# Nanobody variants against cysteine desulfurase

The target was cysteine desulfurase.

Target sequence: MEFTKTVQISGDKDKYTISPEIKKYALLDLGFEQTNRGNFEYLGSLDTDNPFKPVARLRILINSDLDGFKMETLSGNGLRKINIFNHQRAAEFIQQYHYILDEMVARQIFTK

Starting nanobody, numbered sequentially rather than by an antibody scheme: EVQLVESGGGVVQPGGSLRLSCAASGFSIFFVTMSWVRQAPGKGPEWVSSIFSFGGKIMYADSVKGRFTISRDNSKNTLYLQMNSLRPEDTALYYCAKDGGIGAAFRRSSQGTLVTVSS

Predicted structure:
Amino acid sequence: MEFTKTVQISGDKDKYTISPEIKKYALLDLGFEQTNRGNFEYLGSLDTDNPFKPVARLRILINSDLDGFKMETLSGNGLRKINIFNHQRAAEFIQQYHYILDEMVARQIFTK
Amino acid sequence: EVQLVESGGGVVQPGGSLRLSCAASGFSIFFVTMSWVRQAPGKGPEWVSSIFSFGGKIMYADSVKGRFTISRDNSKNTLYLQMNSLRPEDTALYYCAKDGGIGAAFRRSSQGTLVTVSS
């Protein structure tokens, strides 16, 4: 999957676009980690029942130039993509997903 | 640079209390799921408690519910674990963990603080 400026995952009514105000320090403050290739990766749990061994995770990868990203929702071990909008626990996962993204919008990582 | 520094461990009698601290730098603890993990001698890591990112839910292992309280002070960027009614089986090295990437969920980046509960 290529880095794009705007992402909408399957089933989400919202689109997210890299903010022109995005800053490295805000990414680090939000818990992104810089990868060996210089990209910034966020990986968080969507499972409020067991954050230690979650059923679902959110992955966001922002390129080193801060002008494109990838976003996907994954199984707890991260090996498979899953569709949180078509899941028996969708309501819980979607709530946490939007909570995380709304904070990233508030911190000027994304616009929507 | 991300750093986590634990403190507050020590030796206490059964039934006693301790408060552990985890001072974080390099990121805001509010935006990251933070956990307490413990490791008894000769055993693997055991999840104790988490406070979910973005002001989210608090969770406890069944073995500590009602006795331990996780909290944080965002102005000091510090995570706490209040441990009451301590038992010998709570004896362990305690450390805090940043909810990391896949395969790094329990990566220890700190020395931890030793809690010994003995009569």
């Amino acid at each position: 999957m290529e880095f794009t400026k705007t992402v909408q995952i399957s089933g989400d009514k919202d689109k997210y676009t890299i903010s022109p105000e995005i800053k490295k320090y805000a990414l680090l403050d939000l818990g992104f980690e810089q990868t060996n290739r210089g990209n910034f990766e966020y990986l968080g749990s969507l499972d409020t029942d067991n954050p230690f061994k979650p059923v679902a995770r959110l992955r966001i990868l922002i390129n080193s130039d801060l002008d494109g990203f990838k976003m996907e929702t994954l199984s707890g071990n991260g090996l498979r993509k899953i569709n949180i909008f078509n899941h028996q626990r969708a309501a819980e996962f979607i709530q946490q997903y939007h909570y995380i993204l709304d904070e990233m919008v508030a911190r000027q990582i994304f616009t929507k | 640079e991300v750093q986590l520094v634990e403190s507050g461990g020590g030796v206490v009698q059964p039934g006693g209390s301790l408060r552990l601290s985890c001072a974080a730098s390099g990121f805001s603890i509010f935006f990251v799921t933070m956990s307490w993990v413990r490791q008894a001698p000769g055993k693997g890591p055991e999840w104790v408690s988490s406070i979910f990112s973005f002001g989210g839910k608090i969770m406890y292992a069944d073995s500590v519910k009602g006795r331990f309280t996780i909290s944080r002070d965002n102005s000091k960027n510090t995570l706490y674990l209040q441990m009451n009614s301590l038992r010998p089986e709570d004896t362990a090295l305690y450390y805090c963990a940043k909810d990391g990437g896949i395969g790094a969920a329990f990566r220890r980046s700190s020395q931890g603080t030793l809690v010994t509960v003995s009569s």

All structures and binding outcomes described here were computed, and none was measured experimentally.

## 1. Phe31→Gln and Asp99→Tyr

In the starting nanobody, Phe31 lay against target Leu30 and Arg107, and Asp99 formed a salt bridge with target Arg57. With Phe31→Gln and Asp99→Tyr, predicted binding went down. The variant could not be placed reliably, leaving the structural cause unclear. The starting design remained the incumbent.

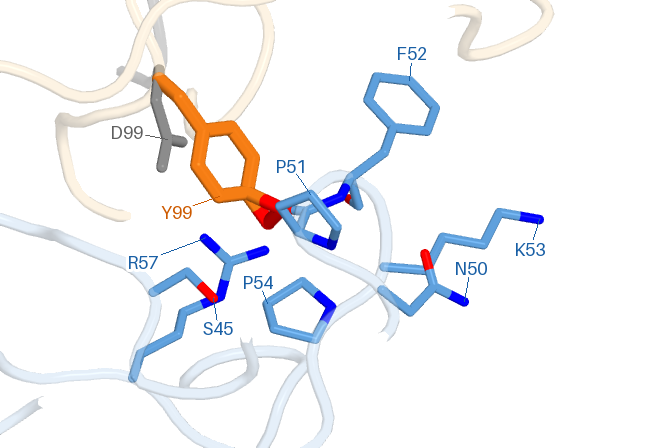
Asp99→Tyr near target Ser45, Pro51, Phe52 and Arg57, with the old side chain gray, the new one orange and target residues blue. Each close-up shows one of several predicted models, with close polar atoms joined by dashes; only those that persist from model to model count as bonds in the text.

## 2. Ser28→Thr and Ile102→Gln

Binder Ser28 hydrogen-bonded through its backbone to target Asp29, while Ile102 rested on target Leu43 and Gly78. Ser28→Thr with Ile102→Gln helped modelled binding, and this design became the incumbent. Thr28 kept a backbone bond to target Asp29, Gln102 bonded to the backbone of target Gln34, and binder Asp99 reached that of target Ser45. These bonds may have outweighed contacts lost at binder Phe52 and Lys57.

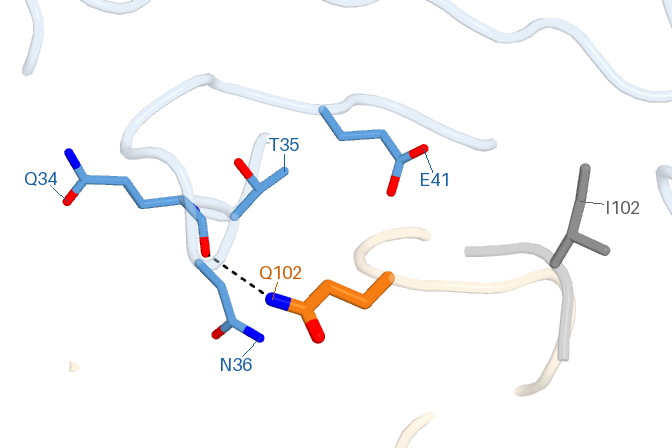
Ile102→Gln beside target Gln34, Thr35, Asn36 and Glu41, with the old binder overlaid on the new pose.

## 3. Gly101→Lys and Gln102→His

Binder Gly101 grazed target Gly31, Glu33, Glu41 and Leu43, and Gln102 bonded to the backbone of target Gln34. When Gly101→Lys and Gln102→His were introduced, the prediction was severe impairment, and both were dropped. No reliable pose emerged, although crowding at the former glycine was one possible cause.

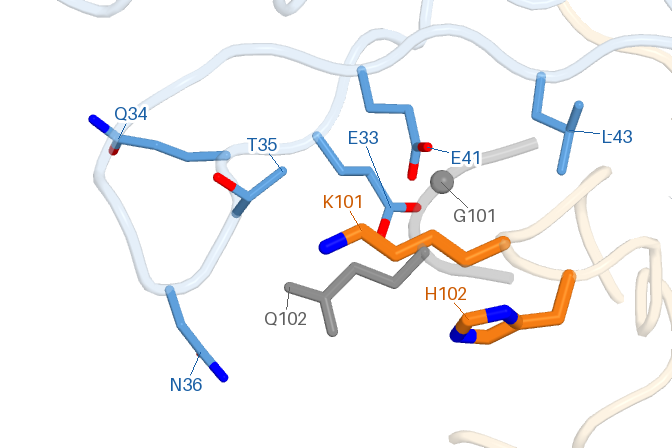
Gly101→Lys and Gln102→His overlaid on the earlier pose, near target Glu33, Gln34, Glu41 and Leu43.

## 4. Gly101→Tyr

Gly101→Tyr changed only the glycine that skimmed target Gly31, Glu33, Glu41 and Leu43. Computed binding fell, and the incumbent stood. Tyr101 made only glancing contact with target Glu33 and Glu41, while binder Asp99 and Gln102 lost their bonds to the target backbone. The ring probably displaced the loop and offered little in return.

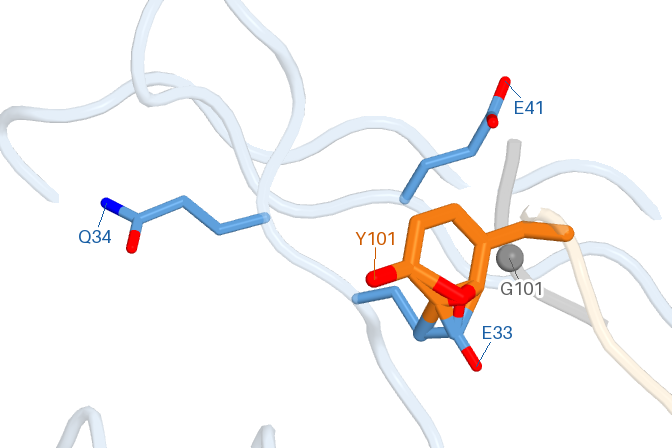
Gly101→Tyr with target Glu33, Gln34 and Glu41.

## 5. Phe52→Met

Binder Phe52 sat against target Ser45, Asp47, Thr48 and Pro51. Phe52→Met strengthened predicted binding and was carried forward. Met52 touched target Thr48, Pro51 and Gln96, and binder Thr33, Lys57 and Asp99 gained contacts with target Pro51, Thr48 and Gly44, respectively. A flexible hydrophobic chain may have let its neighbours settle closer than the rigid ring had allowed.

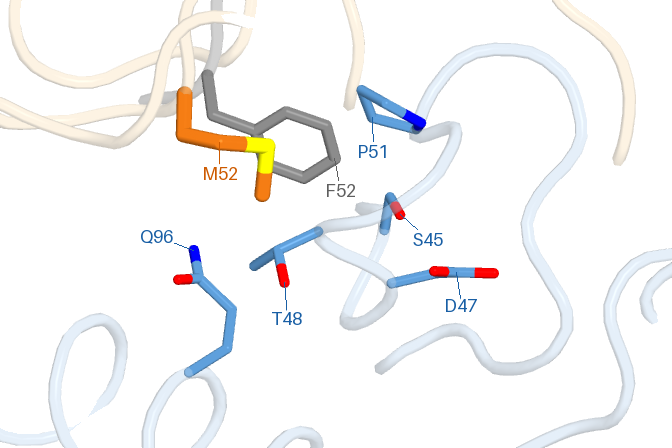
Phe52→Met among target Ser45, Asp47, Thr48, Pro51 and Gln96.

## 6. Ala104→Gly

Binder Ala104 touched target Asn77 and bonded through its backbone to target Arg57. For Ala104→Gly, the computed verdict was essentially no change, so alanine stayed. Glycine kept the hydrogen bond, which needed no side chain, and the lost contact with target Asn77 apparently mattered little.

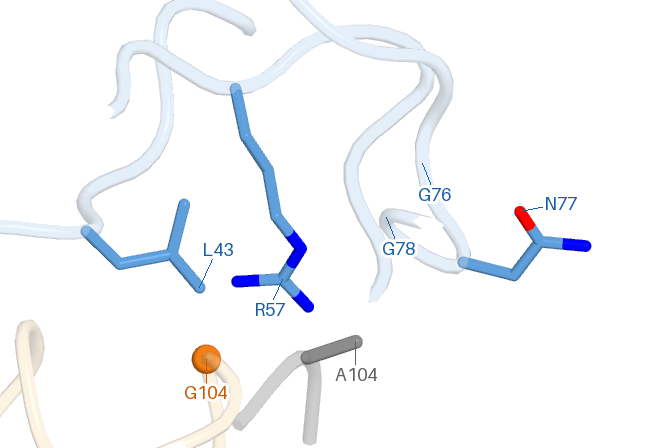
Ala104→Gly with target Leu43, Arg57 and Asn77.

## 7. Asp99→Ser

Binder Asp99 lay against target Gly44, bonded to the backbone of target Ser45 and paired with target Arg57. With Asp99→Ser, predicted binding dropped sharply, and aspartate was retained. Ser99 only brushed target Leu43, and binder Lys98 lost its bond to target Gly31. Shorter and uncharged, serine presumably could not stand in for the carboxylate.

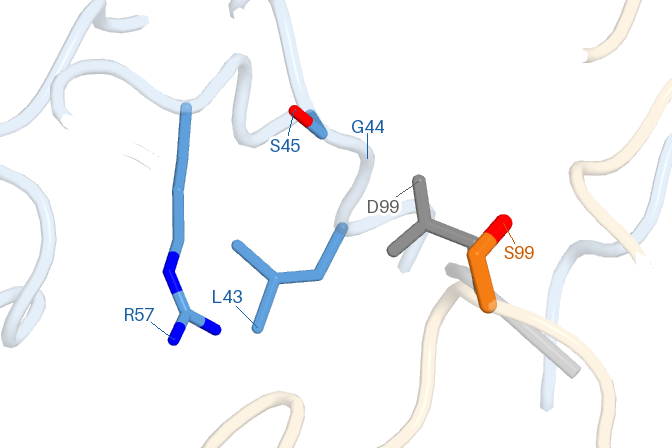
Asp99→Ser with target Leu43, Gly44, Ser45 and Arg57.

## 8. Phe31→His and Phe54→Leu

Binder Phe31 contacted target Asp29, Leu30, Glu103 and Arg107, and Phe54 also met target Glu103. Phe31→His with Phe54→Leu badly hurt modelled binding, and neither was kept. His31 retained only target Leu30, while Leu54 shifted to target Tyr99. Poorer coverage of the target helices was a plausible cause, but the two effects could not be separated.

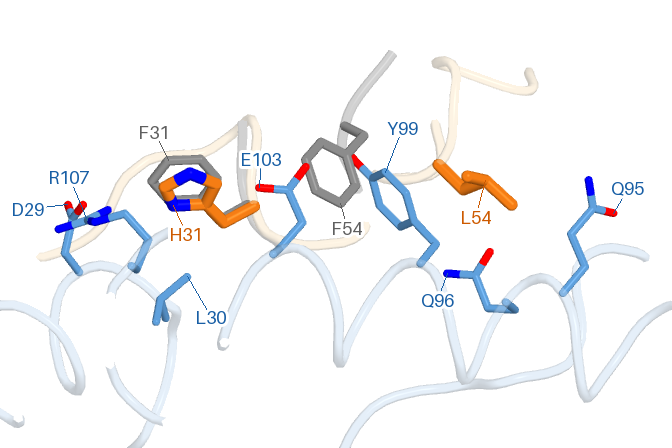
Phe31→His and Phe54→Leu near target Leu30, Tyr99, Glu103 and Arg107.

## 9. Thr28→Ser and Met52→Ile

Binder Thr28 shared a backbone hydrogen bond with target Asp29, and Met52 touched target Thr48, Pro51 and Gln96. When Thr28→Ser and Met52→Ile were introduced, the prediction was improvement, giving a new incumbent. Ser28 kept the bond and also nestled against target Asp29, whereas Ile52 touched only target Pro51. These contacts did not clearly explain the gain.

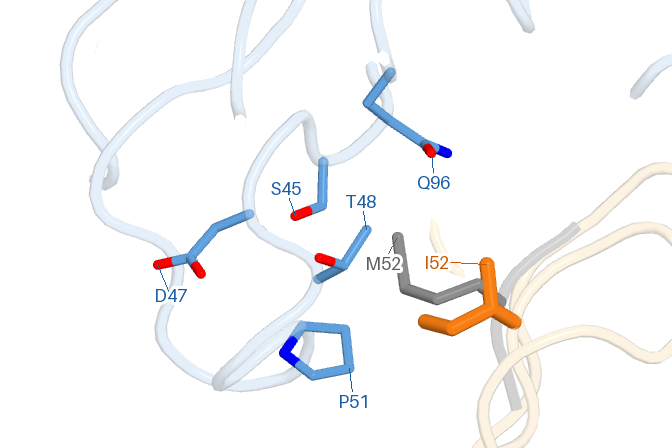
Met52→Ile with target Ser45, Asp47, Thr48, Pro51 and Gln96.

## 10. Lys57→His

Binder Lys57 lay along target Thr48, bonded to its backbone and formed a salt bridge with target Asp49. Computed binding declined with Lys57→His, so lysine stayed. His57 scarcely reached target Thr48, suggesting that a shorter, mostly neutral side chain suited this acidic loop less well.

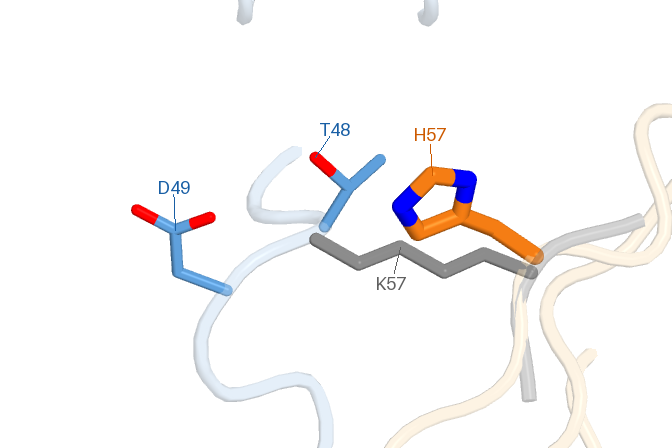
Lys57→His beside target Thr48 and Asp49.

## 11. Asp99→Ser with Ser28 and Ile52 in place

In this incumbent, Asp99 still engaged the backbone of target Ser45 and the charge of target Arg57. Asp99→Ser greatly weakened predicted binding and was rejected. Ser99 made neither interaction, merely grazing target Leu43, and binder Lys57 lost its bond to target Thr48. The agreement with design 7 supported a preference for aspartate in both backgrounds.

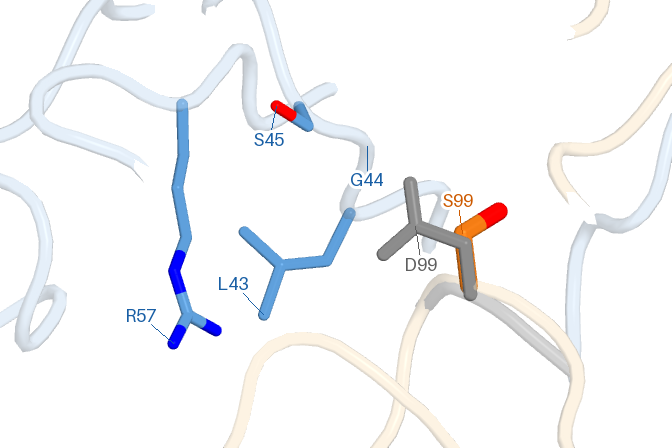
Asp99→Ser near target Leu43, Gly44, Ser45 and Arg57.

## 12. Ser50→Arg and Asp99→Tyr

Binder Ser50 rested against target Pro51, and Asp99 engaged target Ser45 and Arg57. For Ser50→Arg with Asp99→Tyr, the computed verdict was severe impairment, leaving the incumbent unchanged. No dependable binding geometry was found. Either larger side chain might have crowded the interface, in addition to the loss of the carboxylate.

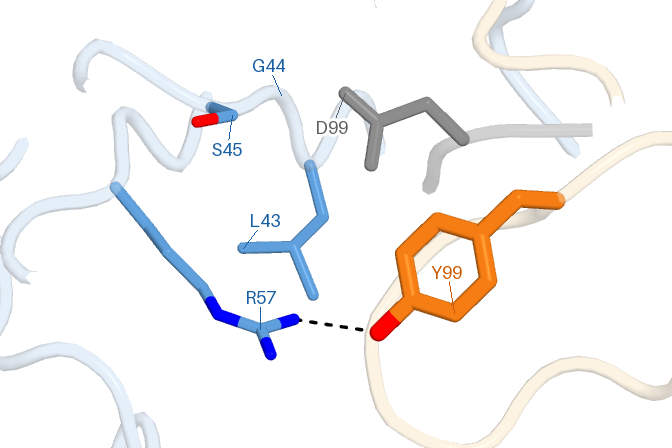
Asp99→Tyr with target Leu43, Gly44, Ser45 and Arg57.

## 13. Gly103→Asp

Binder Gly103 made only marginal contact with target Asn77. With Gly103→Asp, predicted binding stayed about level, and the mutation was not adopted. Asp103 found no persistent partner on the target, so its side chain probably faced solvent.

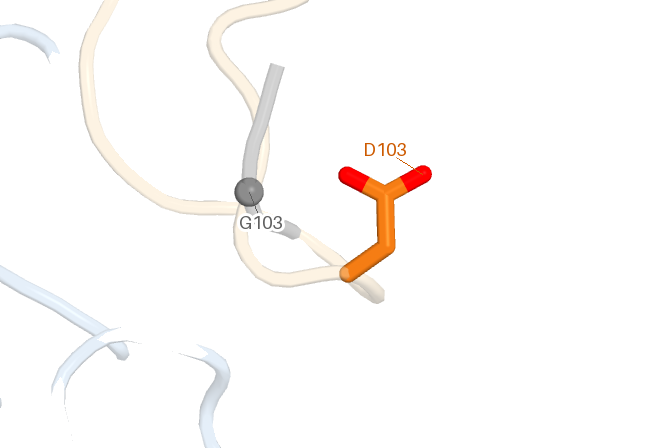
Gly103→Asp, with the old binder overlaid on the new pose and no target residue near enough to draw.

## 14. Phe31→Tyr and Gly103→Leu

Binder Phe31 contacted target Leu30, Glu103 and Arg107, while Gly103 skimmed target Asn77. Phe31→Tyr with Gly103→Leu left modelled binding much the same, and the incumbent stood. Tyr31 kept the ring contacts and added hydrogen bonds to target Glu103 and Arg107, while Leu103 had no stable partner. Losses elsewhere may have offset the new bonds: binder Asp99 released target Ser45 and Arg57, and binder Phe106 left target Phe52.

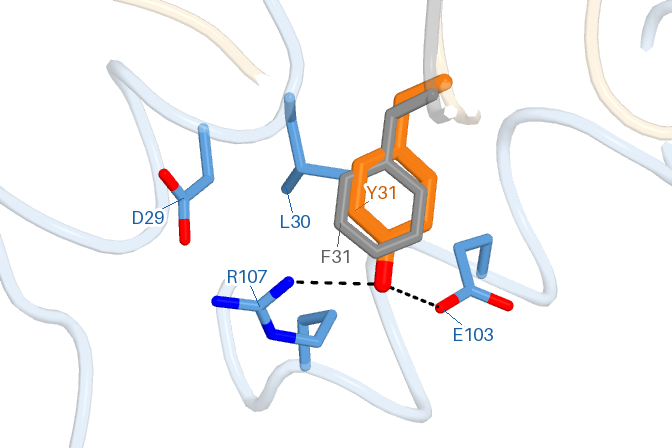
Phe31→Tyr with target Asp29, Leu30, Glu103 and Arg107.

## 15. Asp99→Trp

Asp99→Trp replaced the binder carboxylate that engaged target Ser45 and Arg57. The prediction was severe impairment, and aspartate was kept. The complex could not be modelled with confidence. Since small serine had also fared poorly, loss of aspartate's polar interactions was a likelier shared cause than bulk alone.

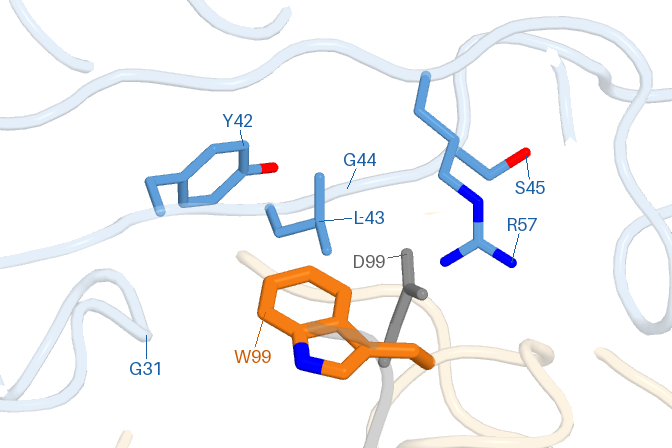
Asp99→Trp near target Leu43, Gly44, Ser45 and Arg57.

## 16. Ile52→Trp and Phe54→Leu

Binder Ile52 touched target Pro51, and Phe54 touched target Glu103. With Ile52→Trp and Phe54→Leu, computed binding fell steeply, and both were discarded. Trp52 met target Ser45, Thr48 and Pro51, and Leu54 met target Tyr99, Ile100 and Glu103. These broader contacts did not explain the decline. Design 8 also carried Leu54, but no design tested it alone.

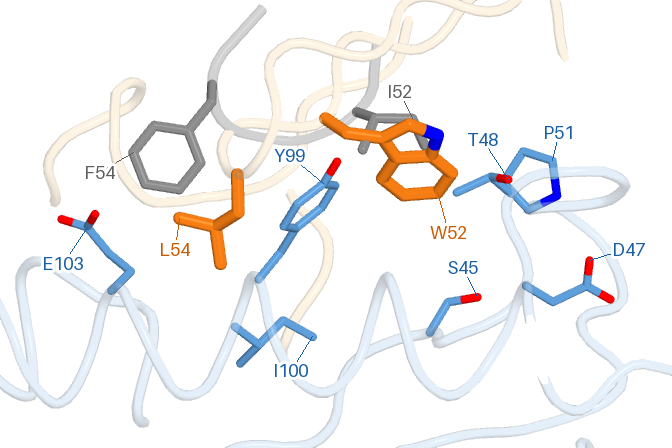
Ile52→Trp and Phe54→Leu with target Thr48, Pro51, Tyr99, Ile100 and Glu103.

## 17. Ile52→Met and Gln102→Ala

Binder Ile52 rested on target Pro51, while Gln102 now only brushed target Leu43. Ile52→Met with Gln102→Ala helped predicted binding, and this design became the incumbent. Met52 reached target Pro51 and Gln96. Ala102 fitted against target Glu33 and Thr35, and the backbones of binder Ala102 and Gly103 bonded to target Glu41. A smaller side chain may have let the loop approach these strands, although neither mutation could be credited alone.

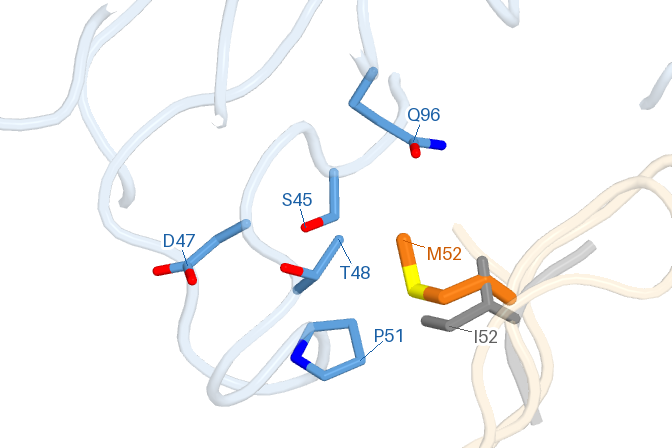
Ile52→Met among target Ser45, Asp47, Thr48, Pro51 and Gln96.

## 18. Thr33→Ser and Gly101→Ile

Binder Thr33 contacted target Pro51, and Gly101 grazed target Glu33, Glu41 and Leu43. For Thr33→Ser with Gly101→Ile, the computed verdict was a large impairment, and neither was retained. Ser33 had no lasting contact, Ile101 only skimmed target Leu43 and Arg57, and binder Trp47, Met52 and Asp99 each lost packing. The missing threonine methyl, the added bulk in the loop, or both may have loosened the fit.

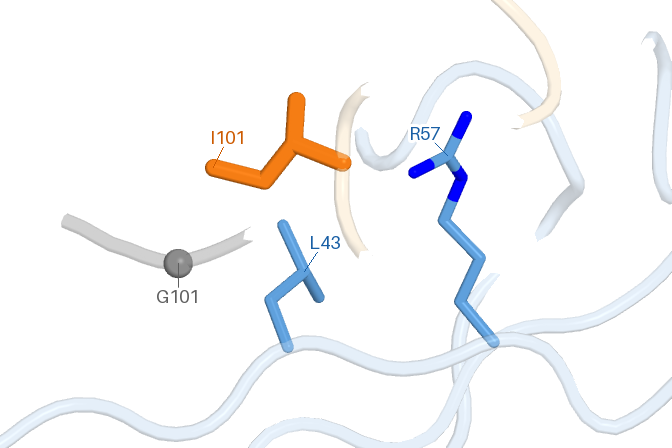
Gly101→Ile near target Leu43 and Arg57, with the old binder overlaid on the new pose.

## 19. Phe54→Tyr and Lys98→Tyr

Binder Phe54 lay against target Leu30, Tyr99 and Glu103. Binder Lys98 touched target Gly31, bonded to its backbone and paired with target Glu33. With Phe54→Tyr and Lys98→Tyr, predicted binding dropped sharply, and the incumbent stood. No trustworthy pose was obtained, so loss of the lysine salt bridge remained only a possible explanation.

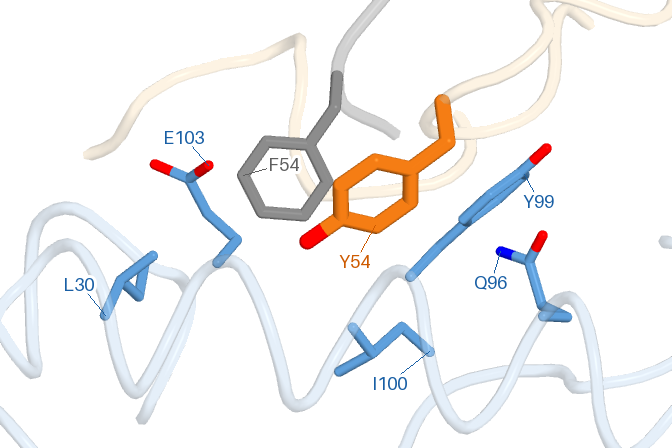
Phe54→Tyr with target Leu30, Gln96, Tyr99, Ile100 and Glu103.

## Overall ranking and target preferences

Design 17 ranked highest, with far better predicted binding than the start and a moderately confident modelled interface. Because position 28 had returned to serine, its net mutations were Phe52→Met and Ile102→Ala.

Final sequence: EVQLVESGGGVVQPGGSLRLSCAASGFSIFFVTMSWVRQAPGKGPEWVSSIMSFGGKIMYADSVKGRFTISRDNSKNTLYLQMNSLRPEDTALYYCAKDGGAGAAFRRSSQGTLVTVSS

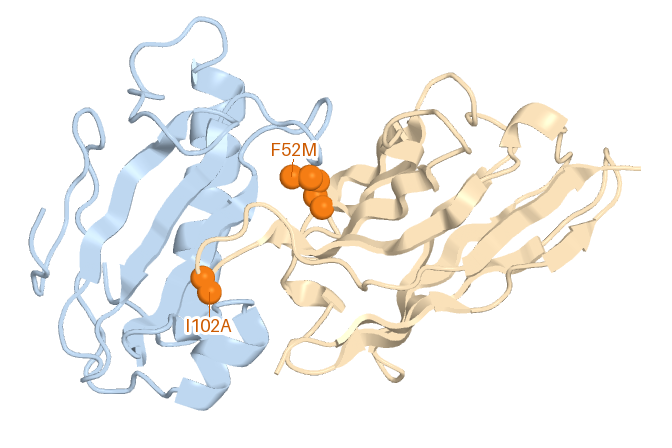
The final complex, with the target pale blue, the binder pale orange and the side chains differing from the start as orange spheres.

Along the target's strands, the predictions favored a binder loop with Asp99, Gly101 and a small residue such as alanine at 102. The evidence was strongest for Asp99, which contacted target Gly44 and Ser45 in the final model. Its salt bridge to target Arg57 was absent there and in design 14, so that pairing alone was unlikely to explain its value. Lysine was favored at binder position 57, beside target Thr48 and Asp49, and less certainly at 98, opposite target Glu33.

Around target Pro51, the predictions favored a medium-sized, nonaromatic hydrophobic residue at binder position 52, with the most direct support for methionine. Binder Thr33, Ser50 and Met59 also met that proline, while binder Val37, Trp47 and Phe106 surrounded target Phe52. On the target helices, the better designs kept aromatic rings at binder positions 31 and 54 and a backbone bond from position 28 to target Asp29. Binder positions 103 and 104 tolerated the mutations tried, without benefit.

The predictions argued against replacing binder Asp99, enlarging Gly101 or exchanging Lys57 for histidine. They also disfavored Gln or His at 31, Ser at 33, Arg at 50, Trp at 52, Leu or Tyr at 54, Tyr at 98 and His at 102, although each of these was tested only alongside another mutation.